The target is an RNA-binding S4 domain-containing protein from Oscillospiraceae, or possibly one domain of it.

Target sequence: MERISVKITTEYIKLDSLLKFAGIAETGGHAKEIVQEGDCLVNGETCTQRGKKIRPGDEVTVGDYVLEVSHGH

Starting nanobody, numbered sequentially along the chain: EVQLQASGGGLVQAGGSLRLSCAASRSLALFGPMGWYRQAPGKQRELVASISLVGKTKYPDSVKGRFAISRDNAENTVYLQMNSLKPEDTAVYYCNTPDIDGEEFWGQGTQVTVSS

A model of the two together, with the target as the first chain:
């Protein structure tokens, strides 16, 4: 598993937007498929809500990656 | 507000190499994907390399095999290694995030001139 740091300056980022931002998905449609097929864990639990709000302190596991989301300040 | 500053350009003979640097004022993790672009006089700006936050790279055929993009999160810097340079690579080179849904601010570029 490869751990990737993601910093946001907003209150949250939507799960599908996070996958695009990190480059795991190239399109919104691709991100939607990944999420809706149950391929994402948010803080260790499967999440199929593409609009799930991911906040600083959250971890998203997808494929071979763990996205560690933190505040950019 | 974050600033991206390209540097490392210069005059080089055909067949030579240059390494460009793109320094960010804040963490590269804030930008996600990063790209190198170039624009010659009278031509449209074109992407010559991109790298995603997870490290996936893309190149157009015109530079594939000759240019290599990399990122150094500890130094908040993205690099473009340019090898086997040709006169047609002469341009001002810029770094920025790829335009996904809006226009991005373009800072100053760095001039690369390749003489025959």
């Amino acid at each position: 598993m490869e751990r990737i740091s993601v910093k946001i300056t907003t209150e949250y980022i939507k799960l599908d937007s996070l996958l695009k931002f990190a480059g795991i998905a190239e399109t919104g449609g691709h991100a939607k498929e990944i999420v809706q097929e149950g391929d994402c864990l948010v803080n260790g639990e499967t999440c199929t809500q593409r609009g799930k709000k991911i906040r600083p302190g959250d971890e998203v596991t997808v494929g071979d990656y763990v996205l560690e989301v933190s505040h950019g300040h | 507000e974050v600033q991206l500053q390209a540097s490392g350009g210069g005059l080089v003979q055909a067949g030579g190499s240059l390494r460009l640097s793109c320094a960010a004022s804040r963490s590269l993790a804030l930008f996600g994907p990063m790209g190198w672009y170039r624009q010659a006089p009278g031509k449209q700006r074109e992407l010559v390399a991109s790298i995603s936050l997870v490290g996936k790279t893309k190149y157009p055929d015109s530079v594939k095999g000759r240019f290599a993009i990399s990122r150094d999160n500890a130094e908040n810097t993205v690099y473009l290694q340019m090898n086997s340079l040709k006169p047609e690579d002469t341009a001002v080179y810029y770094c920025n995030t790829p335009d996904i849904d809006g226009e991005e601010f373009w800072g100053q570029g760095t001039q690369v001139t390749v003489s025959s």

All structures and binding effects described here were computed, and none was measured.

The first step changed the binder's glycine 32 to asparagine in CDR1, where the glycine grazed the target's Phe21. With asparagine in place, the target was predicted to be engaged worse than by the starting design, which remained the parent. No reliable pose emerged, so any need for glycine's small size or flexibility was conjecture.

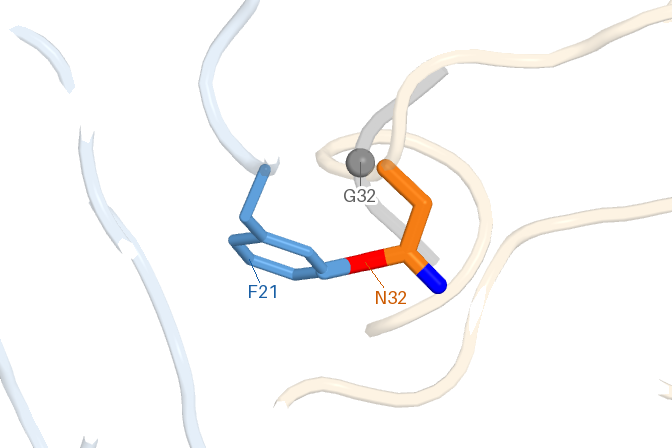
Glycine 32 to asparagine near Phe21, with the old side chain gray, the new one orange and target residues blue. In every panel, a dashed line is a polar contact in that particular model; the description keeps to bonds found in a majority of the models.

Next came proline 33 to alanine, at another CDR1 residue that only brushed the target's Phe21. Predicted binding rose, and this variant became the parent. Ala33 made no steady target contact, so the benefit may have come from freeing the backbone of proline's ring.

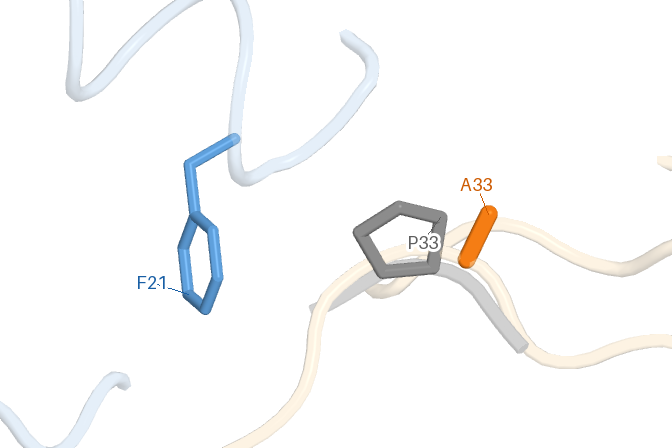
Proline 33 to alanine, shown with the target's Phe21.

The third step changed phenylalanine 31 to tryptophan, again at the margin of the target's Phe21. The variant was predicted to perform worse than the parent and was dropped. The complex could not be modelled with confidence; perhaps the larger ring did not fit within the loop.

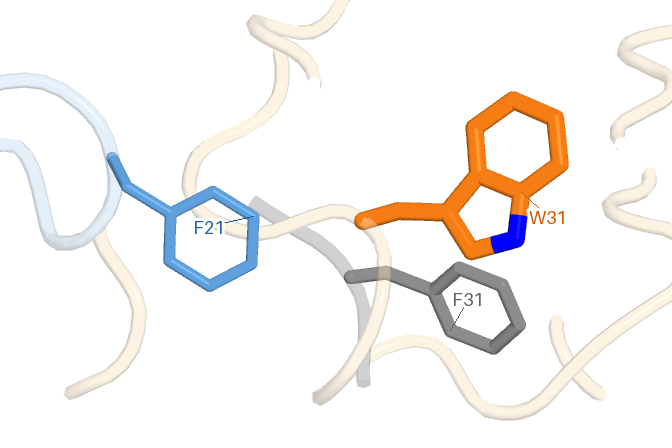
Phenylalanine 31 to tryptophan beside the target's Phe21.

In CDR2, the replacement of serine 52 to isoleucine altered a residue lightly touching the target's Ala22 and Gly23. Modelled engagement was far worse than the parent's, and serine stayed. No dependable pose was found. Isoleucine branches right beside the backbone, which may have been awkward here.

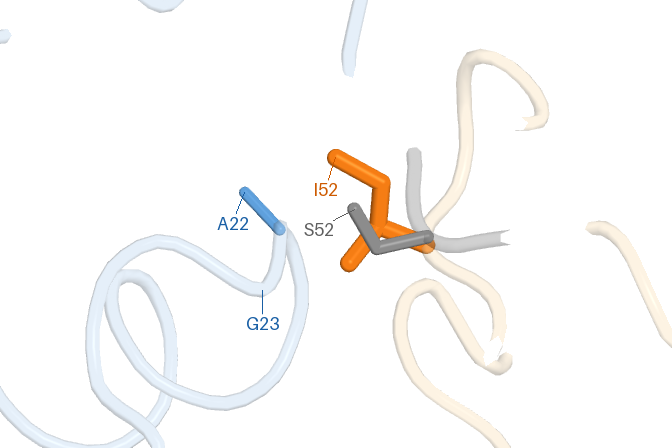
Serine 52 to isoleucine near the target's Ala22 and Gly23.

The fifth step changed leucine 30 to valine in CDR1, where leucine lay against the target's Lys7 and Gly72. Computed binding fell, so the parent stood. Val30 kept Lys7 but lost Gly72, while the binder's Lys56 gained a hydrogen bond to the backbone of target Ile24. The shorter side chain apparently gave up packing without adding anything locally.

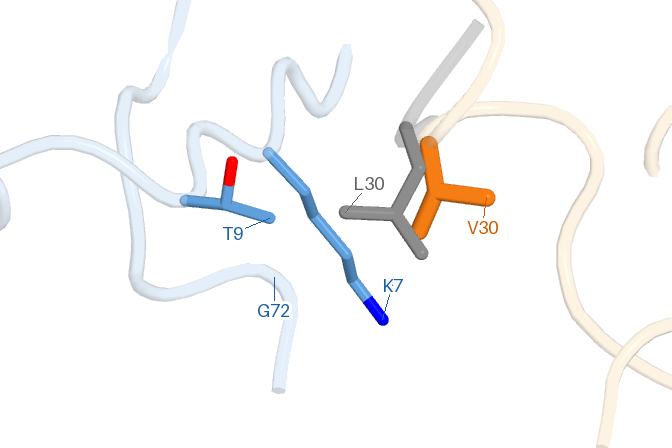
Leucine 30 to valine, with the target's Lys7, Thr9 and Gly72.

Leucine 30 to glutamine followed, altering the same contact with Lys7 and Gly72. This variant was predicted to perform far worse than the parent and was discarded. It yielded no trustworthy pose, though a long polar side chain may have been a poor substitute for leucine's nonpolar surface.

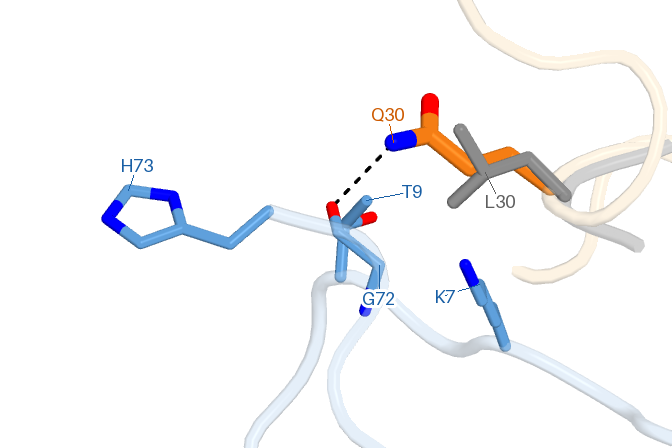
Leucine 30 to glutamine, with the target's Lys7, Thr9, Gly72 and His73.

The seventh step paired leucine 30 to glutamate with glycine 32 to leucine, at the positions touching target Lys7 and Gly72 and grazing Phe21, respectively. With both in place, predicted engagement was far worse, and neither was kept. The pose was uncertain, and the blame could not be divided. Offering a negative charge near Lys7 was evidently not enough.

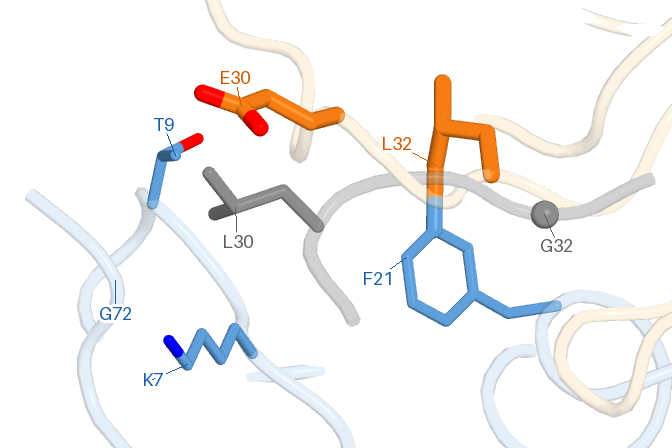
Leucine 30 to glutamate and glycine 32 to leucine, with the target's Lys7, Thr9, Phe21 and Gly72.

In CDR3, proline 98 to glycine came together with isoleucine 100 to valine. The proline had no lasting target contact, while the isoleucine rested on the target's Ile8, Ile13 and Phe21. Predicted binding rose sharply, making this the parent. Gly98 now brushed Phe21, and Val100 held Ile8 and Phe21 without Ile13. A freer loop or a smaller side chain may have settled better on this hydrophobic patch, but neither replacement could be credited alone.

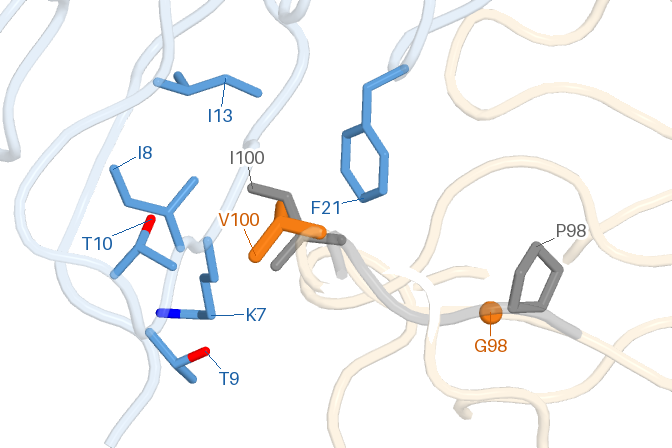
Isoleucine 100 to valine and proline 98 to glycine, with the target's Lys7, Ile8, Thr9, Thr10, Ile13 and Phe21.

The ninth step combined serine 52 to valine with leucine 53 to tyrosine. Serine skimmed the target's Ala22 and Gly23; leucine packed against Ile4, Val6, Phe21 and Ala22, sharing a backbone hydrogen bond with Ala22. The variant's computed performance was far below the parent's, and it was set aside. No convincing pose formed. Either valine's branching or tyrosine's bulk could have been responsible.

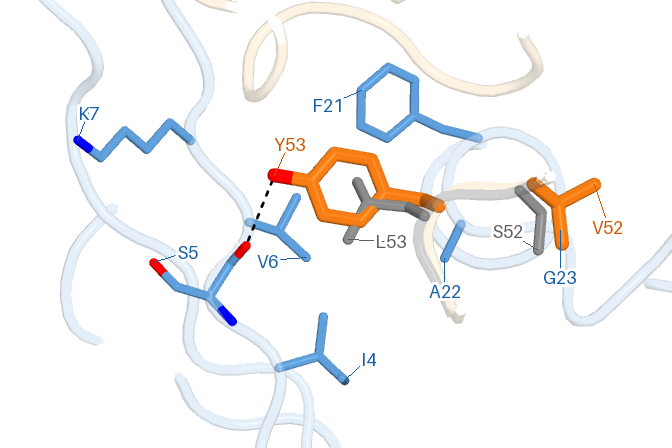
Leucine 53 to tyrosine and serine 52 to valine, with the target's Ile4, Ser5, Val6, Lys7, Phe21, Ala22 and Gly23.

Serine 52 to tyrosine then changed that light contact with Ala22 and Gly23 on its own. The target was predicted to be engaged about as well as by the parent, which was retained. Tyr52 packed on both residues. The binder's Val54 gained Gly23 but lost Ile4, and Leu53 lost its backbone bond to Ala22, so gains and losses seemingly cancelled. Size alone therefore could not explain the isoleucine result.

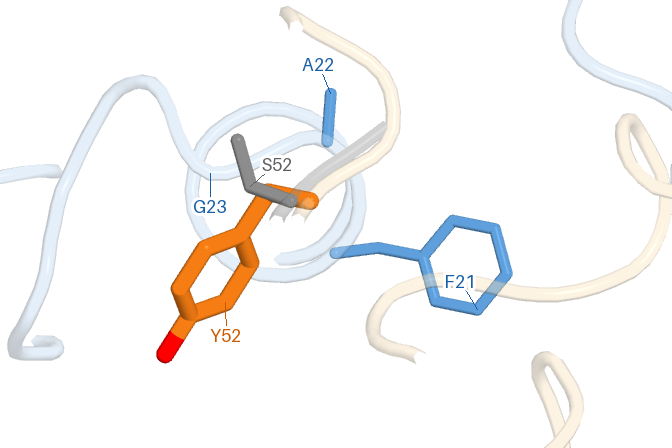
Serine 52 to tyrosine, with the target's Phe21, Ala22 and Gly23.

The eleventh step changed glycine 98 to lysine, at the edge of the target's Phe21. Modelled binding stayed level, and glycine was kept. Lysine likewise only grazed Phe21, suggesting that the earlier CDR3 gain did not require glycine specifically.

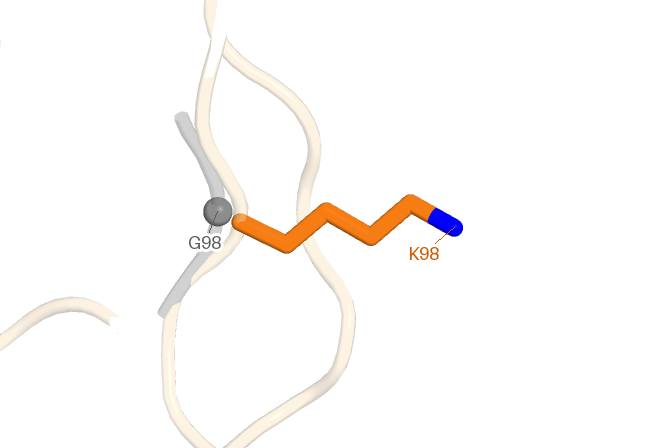
Glycine 98 to lysine, with no target residue close enough to be drawn.

Leucine 30 to serine came next, at the residue lying against target Lys7 and Gly72. The variant was predicted to outperform the parent and took its place. Ser30 packed on Val6, Lys7 and Phe21 and made two hydrogen bonds to the Lys7 backbone, one from its own backbone and one from its side chain. The binder's Leu28 now met Gly72 and His73, and Lys56 bonded to the Ile24 backbone. Meanwhile, binder Arg26 lost its bond to Gly72, and Ser27 and Ala29 stopped packing on Lys7 and Ser5, respectively. Serine probably let the loop approach the target's strand while supplying a short-reach hydroxyl, which valine lacked.

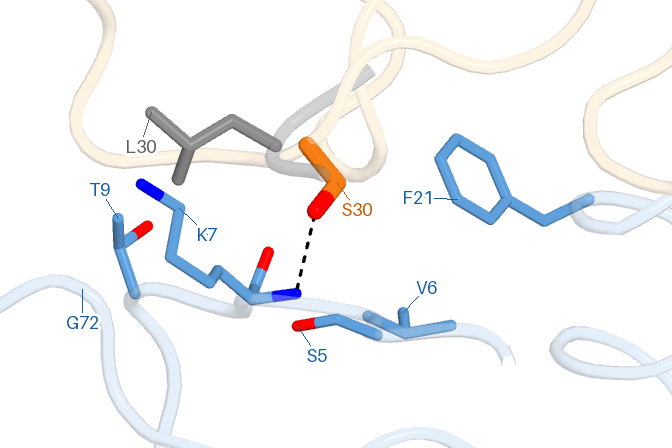
Leucine 30 to serine, with the target's Ser5, Val6, Lys7, Thr9, Phe21 and Gly72.

The thirteenth step changed aspartate 99 to valine in CDR3, where aspartate made only glancing contact with target Phe21. Predicted engagement was worse than the parent's, so aspartate stayed. Valine touched Phe21 no more closely, and the binder's Asp101 lost its hydrogen bond to target Thr9, hinting that Asp99 helped position the loop.

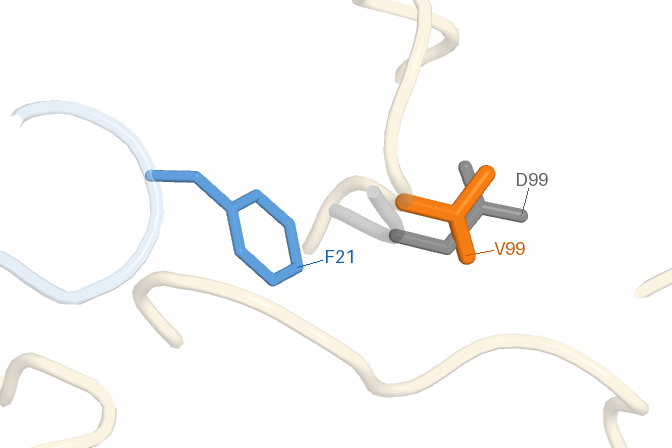
Aspartate 99 to valine near the target's Phe21.

Leucine 53 to threonine altered the CDR2 residue then resting on the target's Ile4, Phe21 and Ala22. Computed binding fell steeply, and the parent was unchanged. Thr53 reached only Ala22, and the binder's Lys56 lost its bond to Ile24. Threonine was probably too short and polar to cover this hydrophobic surface.

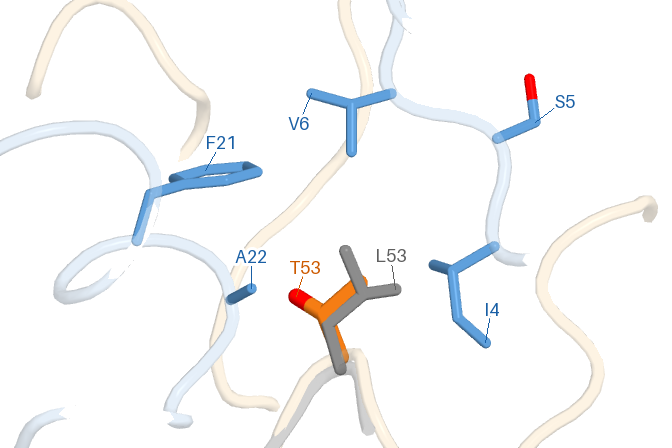
Leucine 53 to threonine, with the target's Ile4, Ser5, Val6, Phe21 and Ala22.

The fifteenth step changed aspartate 101 to proline, at the residue hydrogen-bonded to target Thr9. The variant was predicted to perform worse than the parent and was not kept. Pro101 had no stable target contact. Its ring could not replace the carboxylate's hydrogen bond and may also have constrained CDR3.

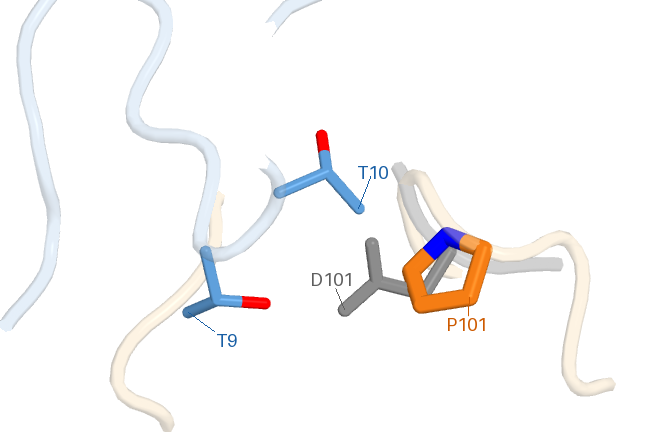
Aspartate 101 to proline, with the target's Thr9 and Thr10.

Serine 30 to glutamine was then paired with serine 52 to tyrosine. Ser30 had packed on target Val6, Lys7 and Phe21 and bonded twice to Lys7, while Ser52 brushed Ala22 and Gly23. Modelled engagement was far worse, and both serines stayed. Gln30 lay against Lys7 and Gly72 without either bond, and Tyr52 packed only on Gly23. The binder's Ala29 took over the backbone bond to Lys7, Leu28 left Gly72 and His73, and Lys56 lost Ile24. The single replacements on earlier parents made glutamine the likelier cause, though this step could not isolate it.

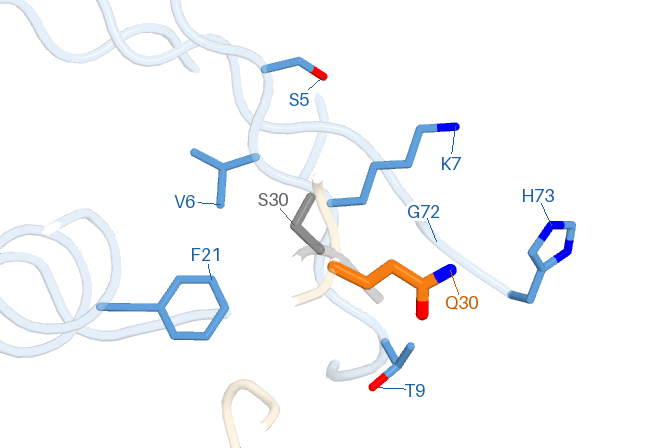
Serine 30 to glutamine, with the target's Ser5, Val6, Lys7, Thr9, Phe21, Gly72 and His73.

The seventeenth step joined leucine 28 to asparagine with valine 54 to phenylalanine. Leucine covered the target's Gly72 and His73; valine packed on Ala22, Ile24 and Tyr65 and shared a backbone bond with Ala22. Predicted binding fell heavily, and the pair was dropped. Asn28 merely grazed Thr9. Phe54 met Ile4, Ile24 and Tyr65 but lost Ala22, while binder Leu53 lost Phe21 and Lys56 lost Ile24. The ring may have displaced CDR2, although both loops lost contacts and either replacement could have mattered.

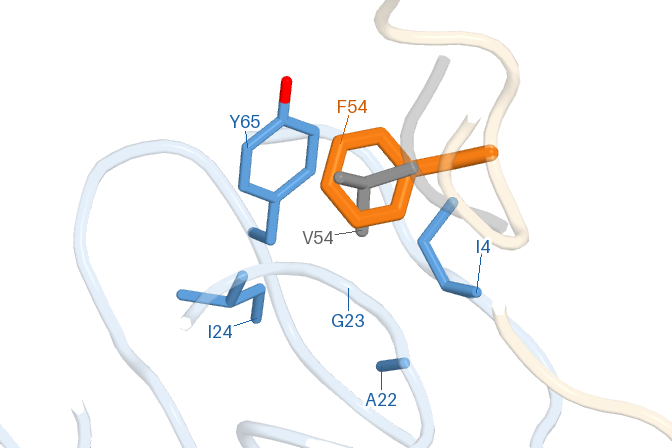
Valine 54 to phenylalanine, with the target's Ile4, Ala22, Gly23, Ile24 and Tyr65.

Leucine 28 to glutamine followed, at the same contact with Gly72 and His73. The variant was predicted to perform on par with the parent, so leucine remained. Gln28 kept both contacts and added a hydrogen bond to the His73 backbone. At the target's presumably exposed chain end, that bond may have been worth little more than one to water.

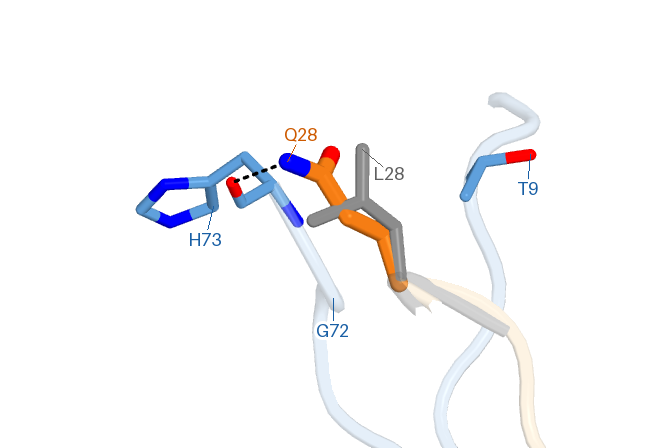
Leucine 28 to glutamine, with the target's Thr9, Gly72 and His73.

Serine 30 to tyrosine again changed the residue bonded to target Lys7 and packed on Val6 and Phe21. Predicted engagement was far worse than the parent's, and serine was retained. Tyr30 lay against Lys7 and Gly72 and bonded to the His73 backbone. Binder Ala29 again assumed the backbone bond to Lys7, and Leu28 lost its packing. As with glutamine, the larger side chain seemed to shift the loop along the strand by one residue.

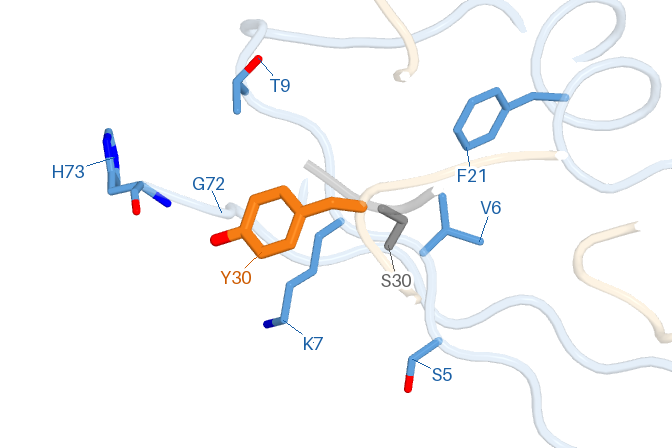
Serine 30 to tyrosine, with the target's Ser5, Val6, Lys7, Thr9, Phe21, Gly72 and His73.

The best design came from the twelfth step and carried leucine 30 to serine, proline 33 to alanine, proline 98 to glycine and isoleucine 100 to valine. Its interface was modelled with confidence, and it was predicted to bind far better than the starting nanobody.

Final sequence: EVQLQASGGGLVQAGGSLRLSCAASRSLASFGAMGWYRQAPGKQRELVASISLVGKTKYPDSVKGRFAISRDNAENTVYLQMNSLKPEDTAVYYCNTGDVDGEEFWGQGTQVTVSS

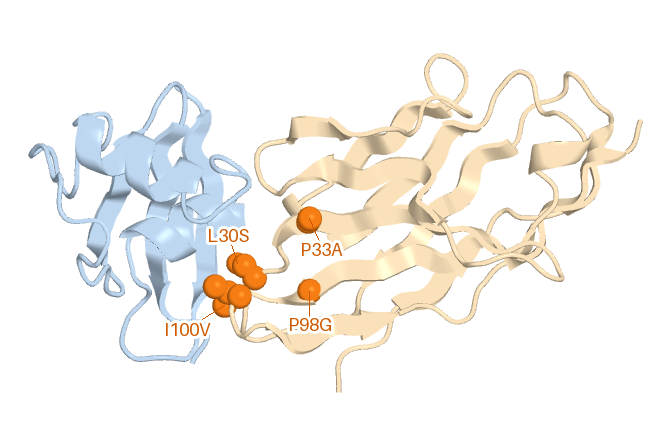
The final complex, with the target pale blue, the binder pale orange and side chains that differ from the start as orange spheres.

Overall, the predictions favored a binder that covered the hydrophobic surface around the target's Phe21 with modest aliphatic side chains and hydrogen-bonded to the nearby backbone. On the binder, that meant Leu53 against Ile4, Phe21 and Ala22, Val54 against Ala22, Ile24 and Tyr65, and Val100 against Ile8 and Phe21. Position 30 did best with a small hydroxyl-bearing side chain at the Lys7 backbone, and position 101 with aspartate bonding to Thr9. Binder Lys56 and Lys58, never varied, added a bond to Ile24 and a salt bridge to Glu26.

The predictions also favored alanine over proline at binder position 33, and tolerated glutamine at 28, tyrosine at 52 and lysine at 98. They argued against valine or long side chains at 30, enlarging Phe31 or Gly32, isoleucine at 52, a short polar residue at 53, valine at 99 and proline at 101.